# Nanobody substitutions against a Burkholderiales acyl-CoA dehydrogenase

The target is an acyl-CoA dehydrogenase from Burkholderiales, possibly just one domain of it.

Target sequence: MPHKRFTTLEQDQLEWISRFADRLRLEQPAFADENRSHEANEIARSLWEQPDWRVLDPHAAAERWIEQQAAH

Starting nanobody, numbered sequentially along the chain: QVQLVESGGGLVQAGGSLRLSCAASGRTFSIYSMAWFRQAPGKEREFVAAVKRNGIIYYADSVKGRFTISRDNAKNTVFLQMNSLKPEDTAVYYCAAFPPYDPSRRSVSSEYWGQGTQVTVSS

Structure prediction before any mutation:
Amino acid sequence: MPHKRFTTLEQDQLEWISRFADRLRLEQPAFADENRSHEANEIARSLWEQPDWRVLDPHAAAERWIEQQAAH
Amino acid sequence: QVQLVESGGGLVQAGGSLRLSCAASGRTFSIYSMAWFRQAPGKEREFVAAVKRNGIIYYADSVKGRFTISRDNAKNTVFLQMNSLKPEDTAVYYCAAFPPYDPSRRSVSSEYWGQGTQVTVSS
């Protein structure tokens, strides 16, 4: 059986941010705009600092964030 | 469906310890991220500790070094060992389970919550 790679908190953060941002760009055309693409990563980094969001699967978190924006 | 049943709350003096348990019924819960949250009267619910499905554990700054989260996947149970308790730890403690993302759905899957267990720390 091959050894499982260790996942560090830093690796978890990087993967979380990347997956959140990719999902947000996929679902929200405004974030696919070249001039606004960095904003998806900025949102992800801000949410990562909030443990209530960090515990979520990043794709689920992106969908929740989108849902919350639509409720306005 | 997952049901979460919390236990182990009560009244304890400052400096004391309590161990909370959260038993999950039904499915193998190793695929869920598990967390503890707490809510004091008149305050917003706040994060306490989590053990993610990938095994990463993290804590709120206010409890680091005092609280330990663990899980026993064979018993579908998550624990919160609370040491060096302070009056500001007084709250209802909630267990929560966060399902993995389901790509076949567009909407967010709901997380599961226990009903909470009261922890009261007297000075």

All structures and binding effects here come from computational prediction, not from laboratory measurement.

## 1. F98→T/R106→H

With F98→T/R106→H, interaction with the target is predicted to be disfavoured relative to the starting design, which remains the reference. In the binder's CDR3, F98 packs against target V55 and L56, while R106 forms a salt bridge with target E27. Threonine offers much less hydrophobic surface, and histidine is shorter than arginine and mostly neutral. Either loss could matter, but the variant has no reliable docked structure.

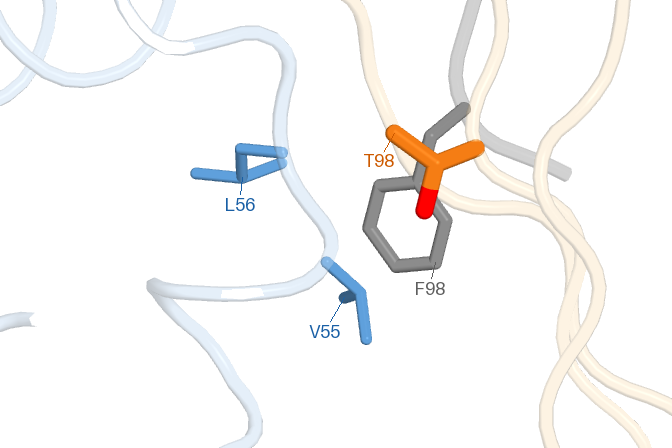
F98→T beside target V55 and L56, with the old side chain in gray, the new one in orange and target residues in blue. In every panel, a dashed line is a polar contact in that particular model; the text goes by what most predictions agree on, which may be fewer bonds.

## 2. K52→R/Y58→N

K52→R/Y58→N is likely a setback. In CDR2, K52 makes a salt bridge with target D12 and a hydrogen bond to the target's R54 backbone. Binder Y58 lies against target R54 and V55 and hydrogen-bonds to the V55 backbone.

Arginine keeps the charge but changes its geometry, while asparagine gives up the aromatic ring. The model cannot place this variant with confidence, and the two effects cannot be separated.

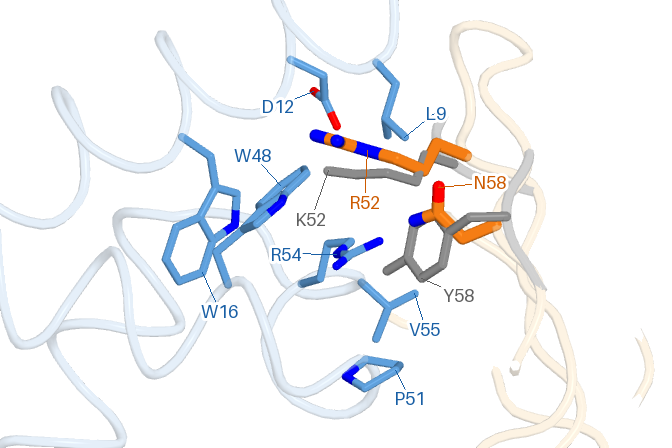
K52→R/Y58→N laid onto the earlier pose, near target D12, R54 and V55.

## 3. P100→L

For P100→L, the prediction is an improvement on the reference. Proline at this CDR3 position has no consistent target contact, and leucine only grazes target D57 and A60. Nearby, binder V108 gains packing on A60, while binder Y101 loses its packing on D57.

Such light contact hardly explains the gain. Releasing proline's backbone constraint may let the loop sit better. L100 is carried forward.

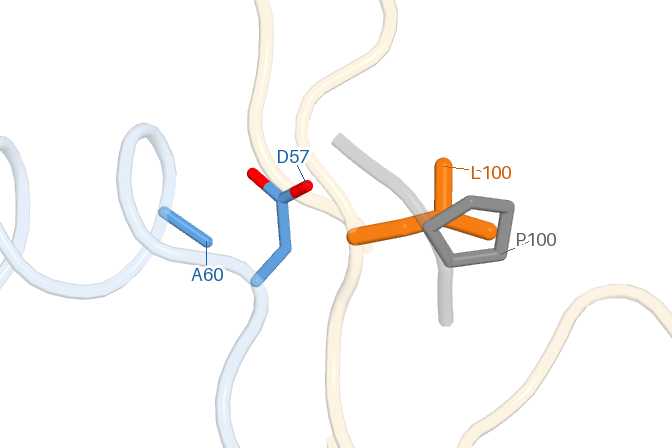
P100→L with target D57 and A60.

## 4. K52→A

Under K52→A, the predicted interaction is strongly disfavoured, and no dependable pose emerges. Alanine can supply neither the salt bridge to target D12 nor the hydrogen bond to the target's R54 backbone. As a single substitution, this is good evidence that the lysine helps anchor CDR2.

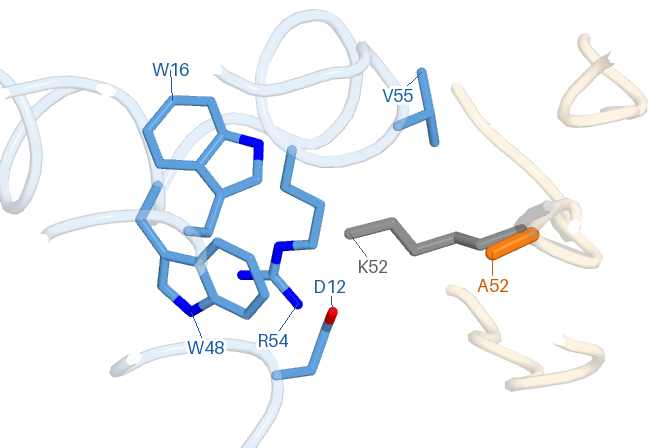
K52→A laid onto the earlier pose, near target D12, R54 and V55.

## 5. P99→F

P99→F is likely a major setback. The CDR3 proline packs against target L56, whereas the phenylalanine variant cannot be docked convincingly. A large, rigid ring may not fit here, or may disturb the loop, though without a trustworthy structure that is a guess.

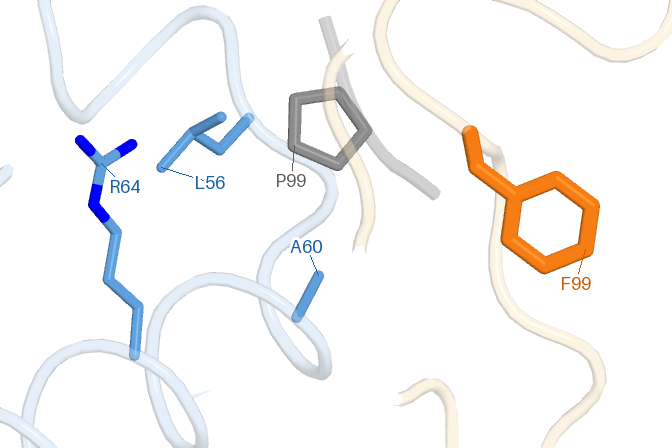
P99→F with target L56, A60 and R64.

## 6. I57→T/Y58→F

I57→T/Y58→F is modelled as a step up from the reference. Binder position 57, in CDR2, makes no lasting target contact with either side chain. In the current reference, Y58 touches target L9, W48 and R54 and hydrogen-bonds to D12. F58 instead rests on target P51, R54 and V55, and binder L100 gains packing on target D57.

Dropping the hydroxyl may let the ring settle on a more hydrophobic patch, although a contribution from T57 cannot be excluded. Both substitutions join the reference.

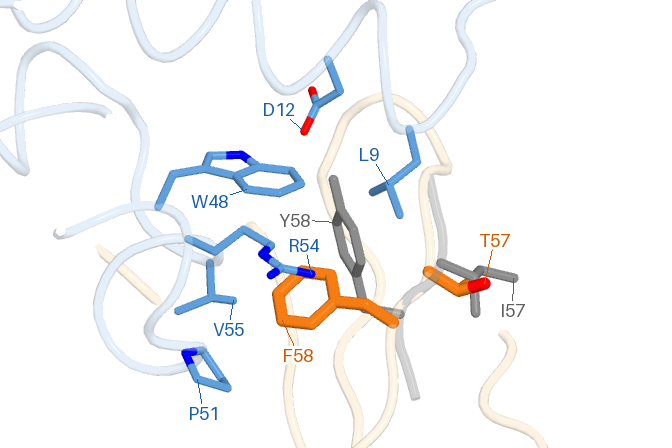
I57→T/Y58→F with target D12, P51, R54 and V55 among the residues drawn.

## 7. A50→S/F58→P

With A50→S/F58→P, binding is expected to be heavily disfavoured, and the binder's placement becomes uncertain. In CDR2, A50 just brushes target V55, while F58 covers target P51, R54 and V55. Serine adds polarity beside a hydrophobic residue. Proline removes the ring and a backbone NH, which could distort the strand. The proline is the likelier culprit, but this pair cannot establish that.

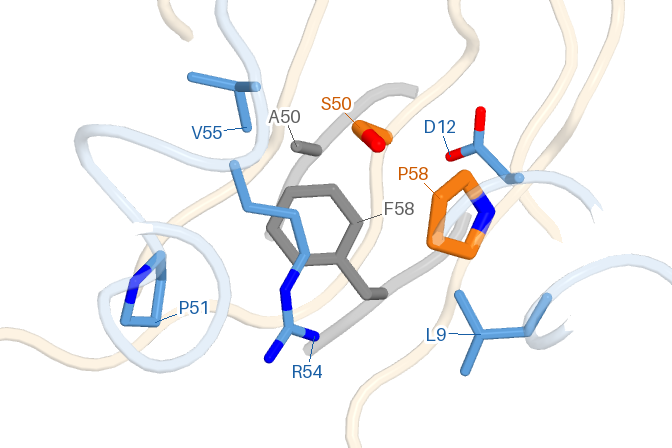
A50→S/F58→P near target P51, R54 and V55.

## 8. S107→R/V108→S

S107→R/V108→S is likely an improvement. In CDR3, S107 has no persistent target contact, whereas R107 lightly touches target E63. V108 packs on target A60 and E63, and S108 only skims these and E67. Binder Y101 gains a hydrogen bond to E63, while L100 loses its packing on target D57.

A positive charge and a small polar side chain plausibly suit this acidic stretch of helix, though neither can take the credit alone. Both are kept.

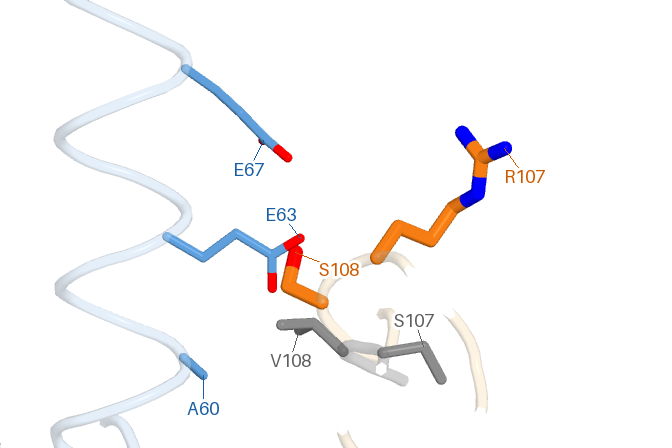
S107→R/V108→S with target A60, E63 and E67.

## 9. I56→V/Y101→I

I56→V/Y101→I is predicted to fall behind the reference. In CDR2, valine preserves the isoleucine's contacts with target T8, L9 and D12. The change in CDR3 is greater: Y101 hydrogen-bonds to target R23 and E63 and packs against them and D57, H59 and A60, whereas I101 reaches only A60.

Binder L100 regains packing on D57, apparently without compensating. The contacts point to the missing tyrosine ring and hydroxyl, although the valine is not tested separately.

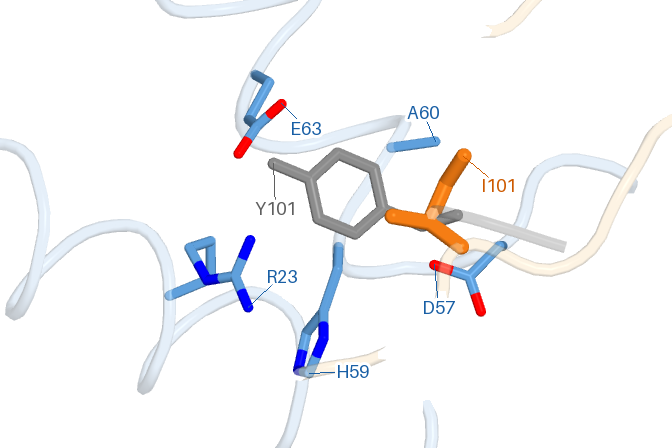
Y101→I with target R23, D57, H59, A60 and E63.

## 10. A50→F

Under A50→F, interaction with the target is computed to be less favourable. Where alanine scarcely meets target V55, phenylalanine packs on both R54 and V55. Binder F47 also picks up V55, and F58 reaches target L9 and W48.

However, binder K52 loses its hydrogen bond to the target's R54 backbone, binder N54 loses its bond to target D12, and framework F37 leaves target D52. The added bulk seems to buy packing at the cost of more valuable polar contacts.

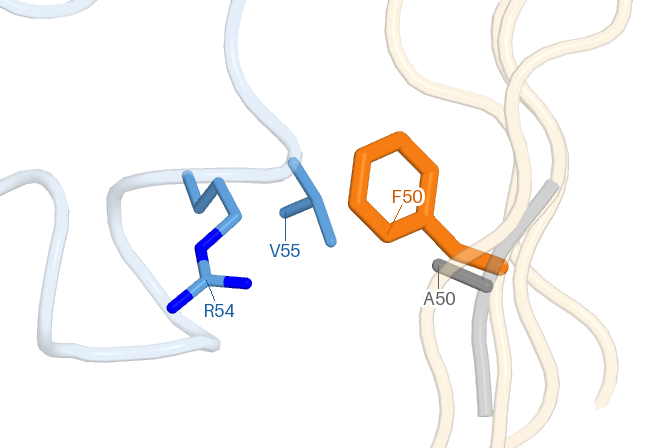
A50→F with target R54 and V55.

## 11. P99→L

P99→L is likely a gain. In this reference, P99 makes only glancing contact with target D57, and leucine does the same. The difference appears in CDR1, where binder Y32 now packs on target V55, L56 and D57. Framework F37 loses its contact with target D52.

The benefit therefore looks indirect, perhaps a CDR3 adjustment that lets Y32 reach the target. Since phenylalanine fares badly here in an earlier background, removing proline is probably not enough, and leucine's smaller, more flexible side chain may matter. This variant becomes the reference.

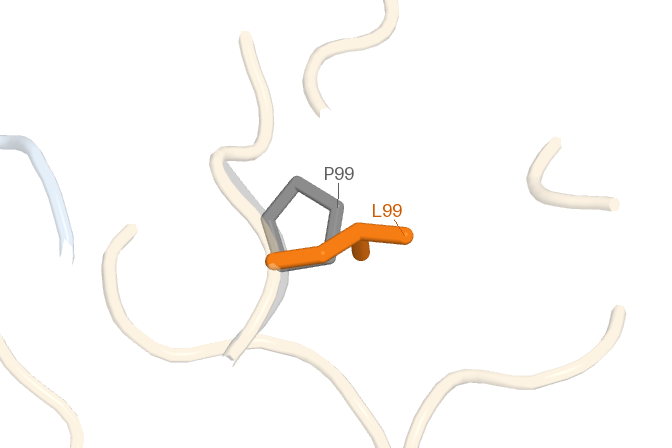
P99→L, with no target residue close enough to be drawn.

## 12. I56→T

For I56→T, the model predicts a large regression from the reference. Binder I56 spreads across target T7, T8, L9 and D12, but threonine retains only L9. Binder Y32 also loses its packing on target V55, L56 and D57. Valine keeps most of this position's contacts in variant 9, which suggests that threonine's polarity is a problem beyond its smaller size.

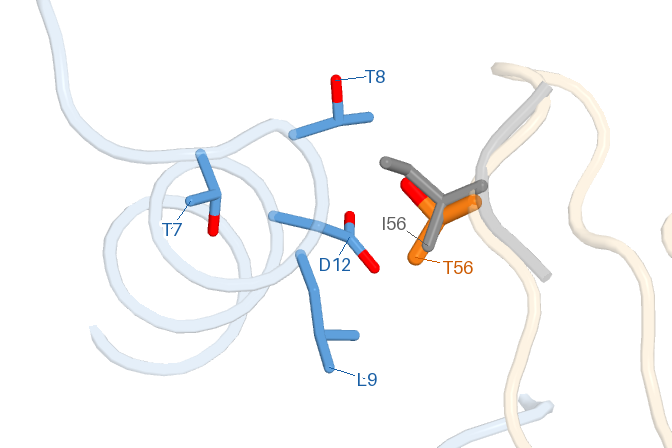
I56→T with target T7, T8, L9 and D12.

## 13. Y32→K

With Y32→K, the modelled interaction is disfavoured. The CDR1 tyrosine lies across target V55, L56, D57 and P58. Lysine forms a salt bridge with D57 but sits near the like charge of target R19, and binder Y101 loses its backbone hydrogen bond to D57. The new ion pair apparently cannot repay the lost aromatic packing and the likely repulsion.

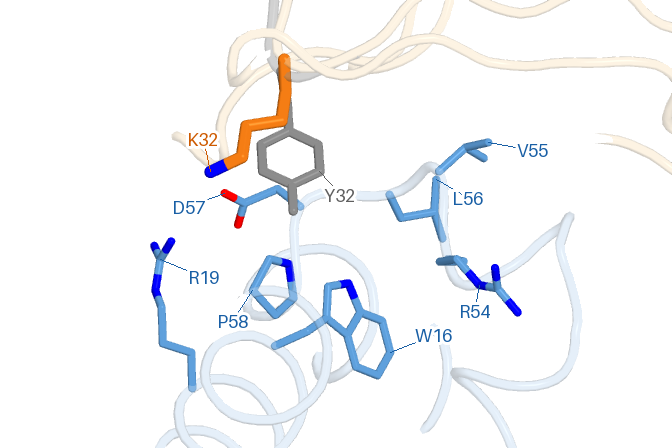
Y32→K with target R19 and V55 through P58 among the residues drawn.

## 14. S33→H

S33→H is likely a severe setback. In CDR1, S33 hydrogen-bonds to the backbone of target V55. Histidine packs against V55 instead, the binder shifts position, and its Y32 comes off target V55, L56 and D57. The site appears to have room for a small hydroxyl but not for a ring.

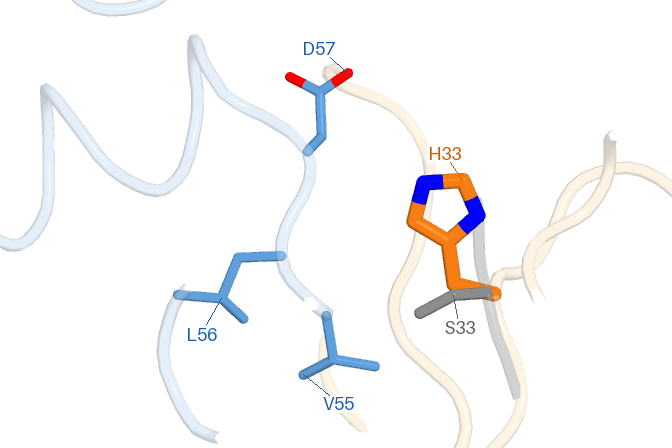
S33→H with target V55, L56 and D57.

## 15. L100→P/S110→A

L100→P/S110→A is predicted to land far below the reference. At CDR3 position 100, both side chains merely graze target D57. Alanine at 110 loses the serine's faint contact with target R64. These local changes are small, but binder Y32 again loses target V55, L56 and D57, suggesting an effect transmitted through loop shape.

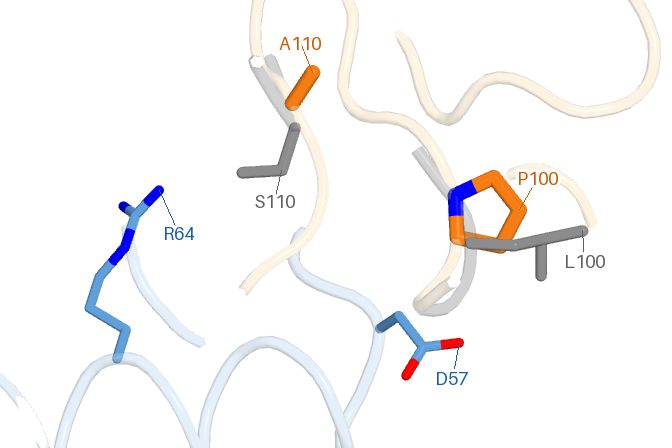
L100→P/S110→A with target D57 and R64.

## 16. L100→P

Under L100→P alone, predicted binding is also strongly disfavoured. The light touch on target D57 persists, yet binder Y32 loses the same packing. Proline is thus enough to produce a drop like that of variant 15 without S110→A. Together with variant 3, this suggests that its backbone restriction suits this loop poorly.

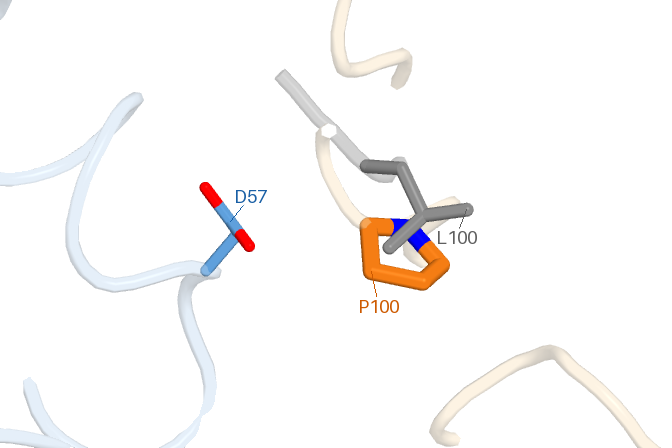
L100→P with target D57.

## The best design and what the target wants

The best design is variant 11, carrying I57→T/Y58→F/P99→L/P100→L/S107→R/V108→S. It is predicted to bind far better than the start, and its interface is modelled with confidence.

Final sequence: QVQLVESGGGLVQAGGSLRLSCAASGRTFSIYSMAWFRQAPGKEREFVAAVKRNGITFYADSVKGRFTISRDNAKNTVFLQMNSLKPEDTAVYYCAAFLLYDPSRRRSSSEYWGQGTQVTVSS

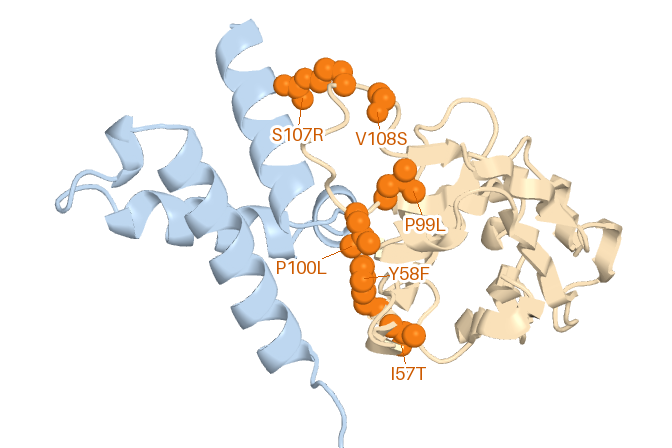
The final complex, with the target in pale blue, the binder in pale orange and side chains that differ from the start as orange spheres.

The predictions favour aromatic cover over the target's P51 to P58 stretch, with V55 at its centre. Binder Y32, F47, F58 and F98 supply it, although F47 is never varied and F98 only in a pair. Beside them, small side chains do best: serine at binder position 33 for the V55 backbone hydrogen bond, and alanine at 50.

Around target D12, the model prefers binder K52 for the salt bridge, supported by a hydrogen bond from N54, with hydrophobic I56 against target T7 to L9. Along the target's H59 to E67 helix, the best design packs Y101 and offers complementary charges, pairing binder R107 with target E67 and binder E111 with target R64.

In CDR3, the predictions favour leucine at 99 and 100, probably for loop shape more than direct contact. They argue against proline at 100, bulky rings at 33, 50 and 99, threonine at 56, lysine at 32, and stripping the charge from 52.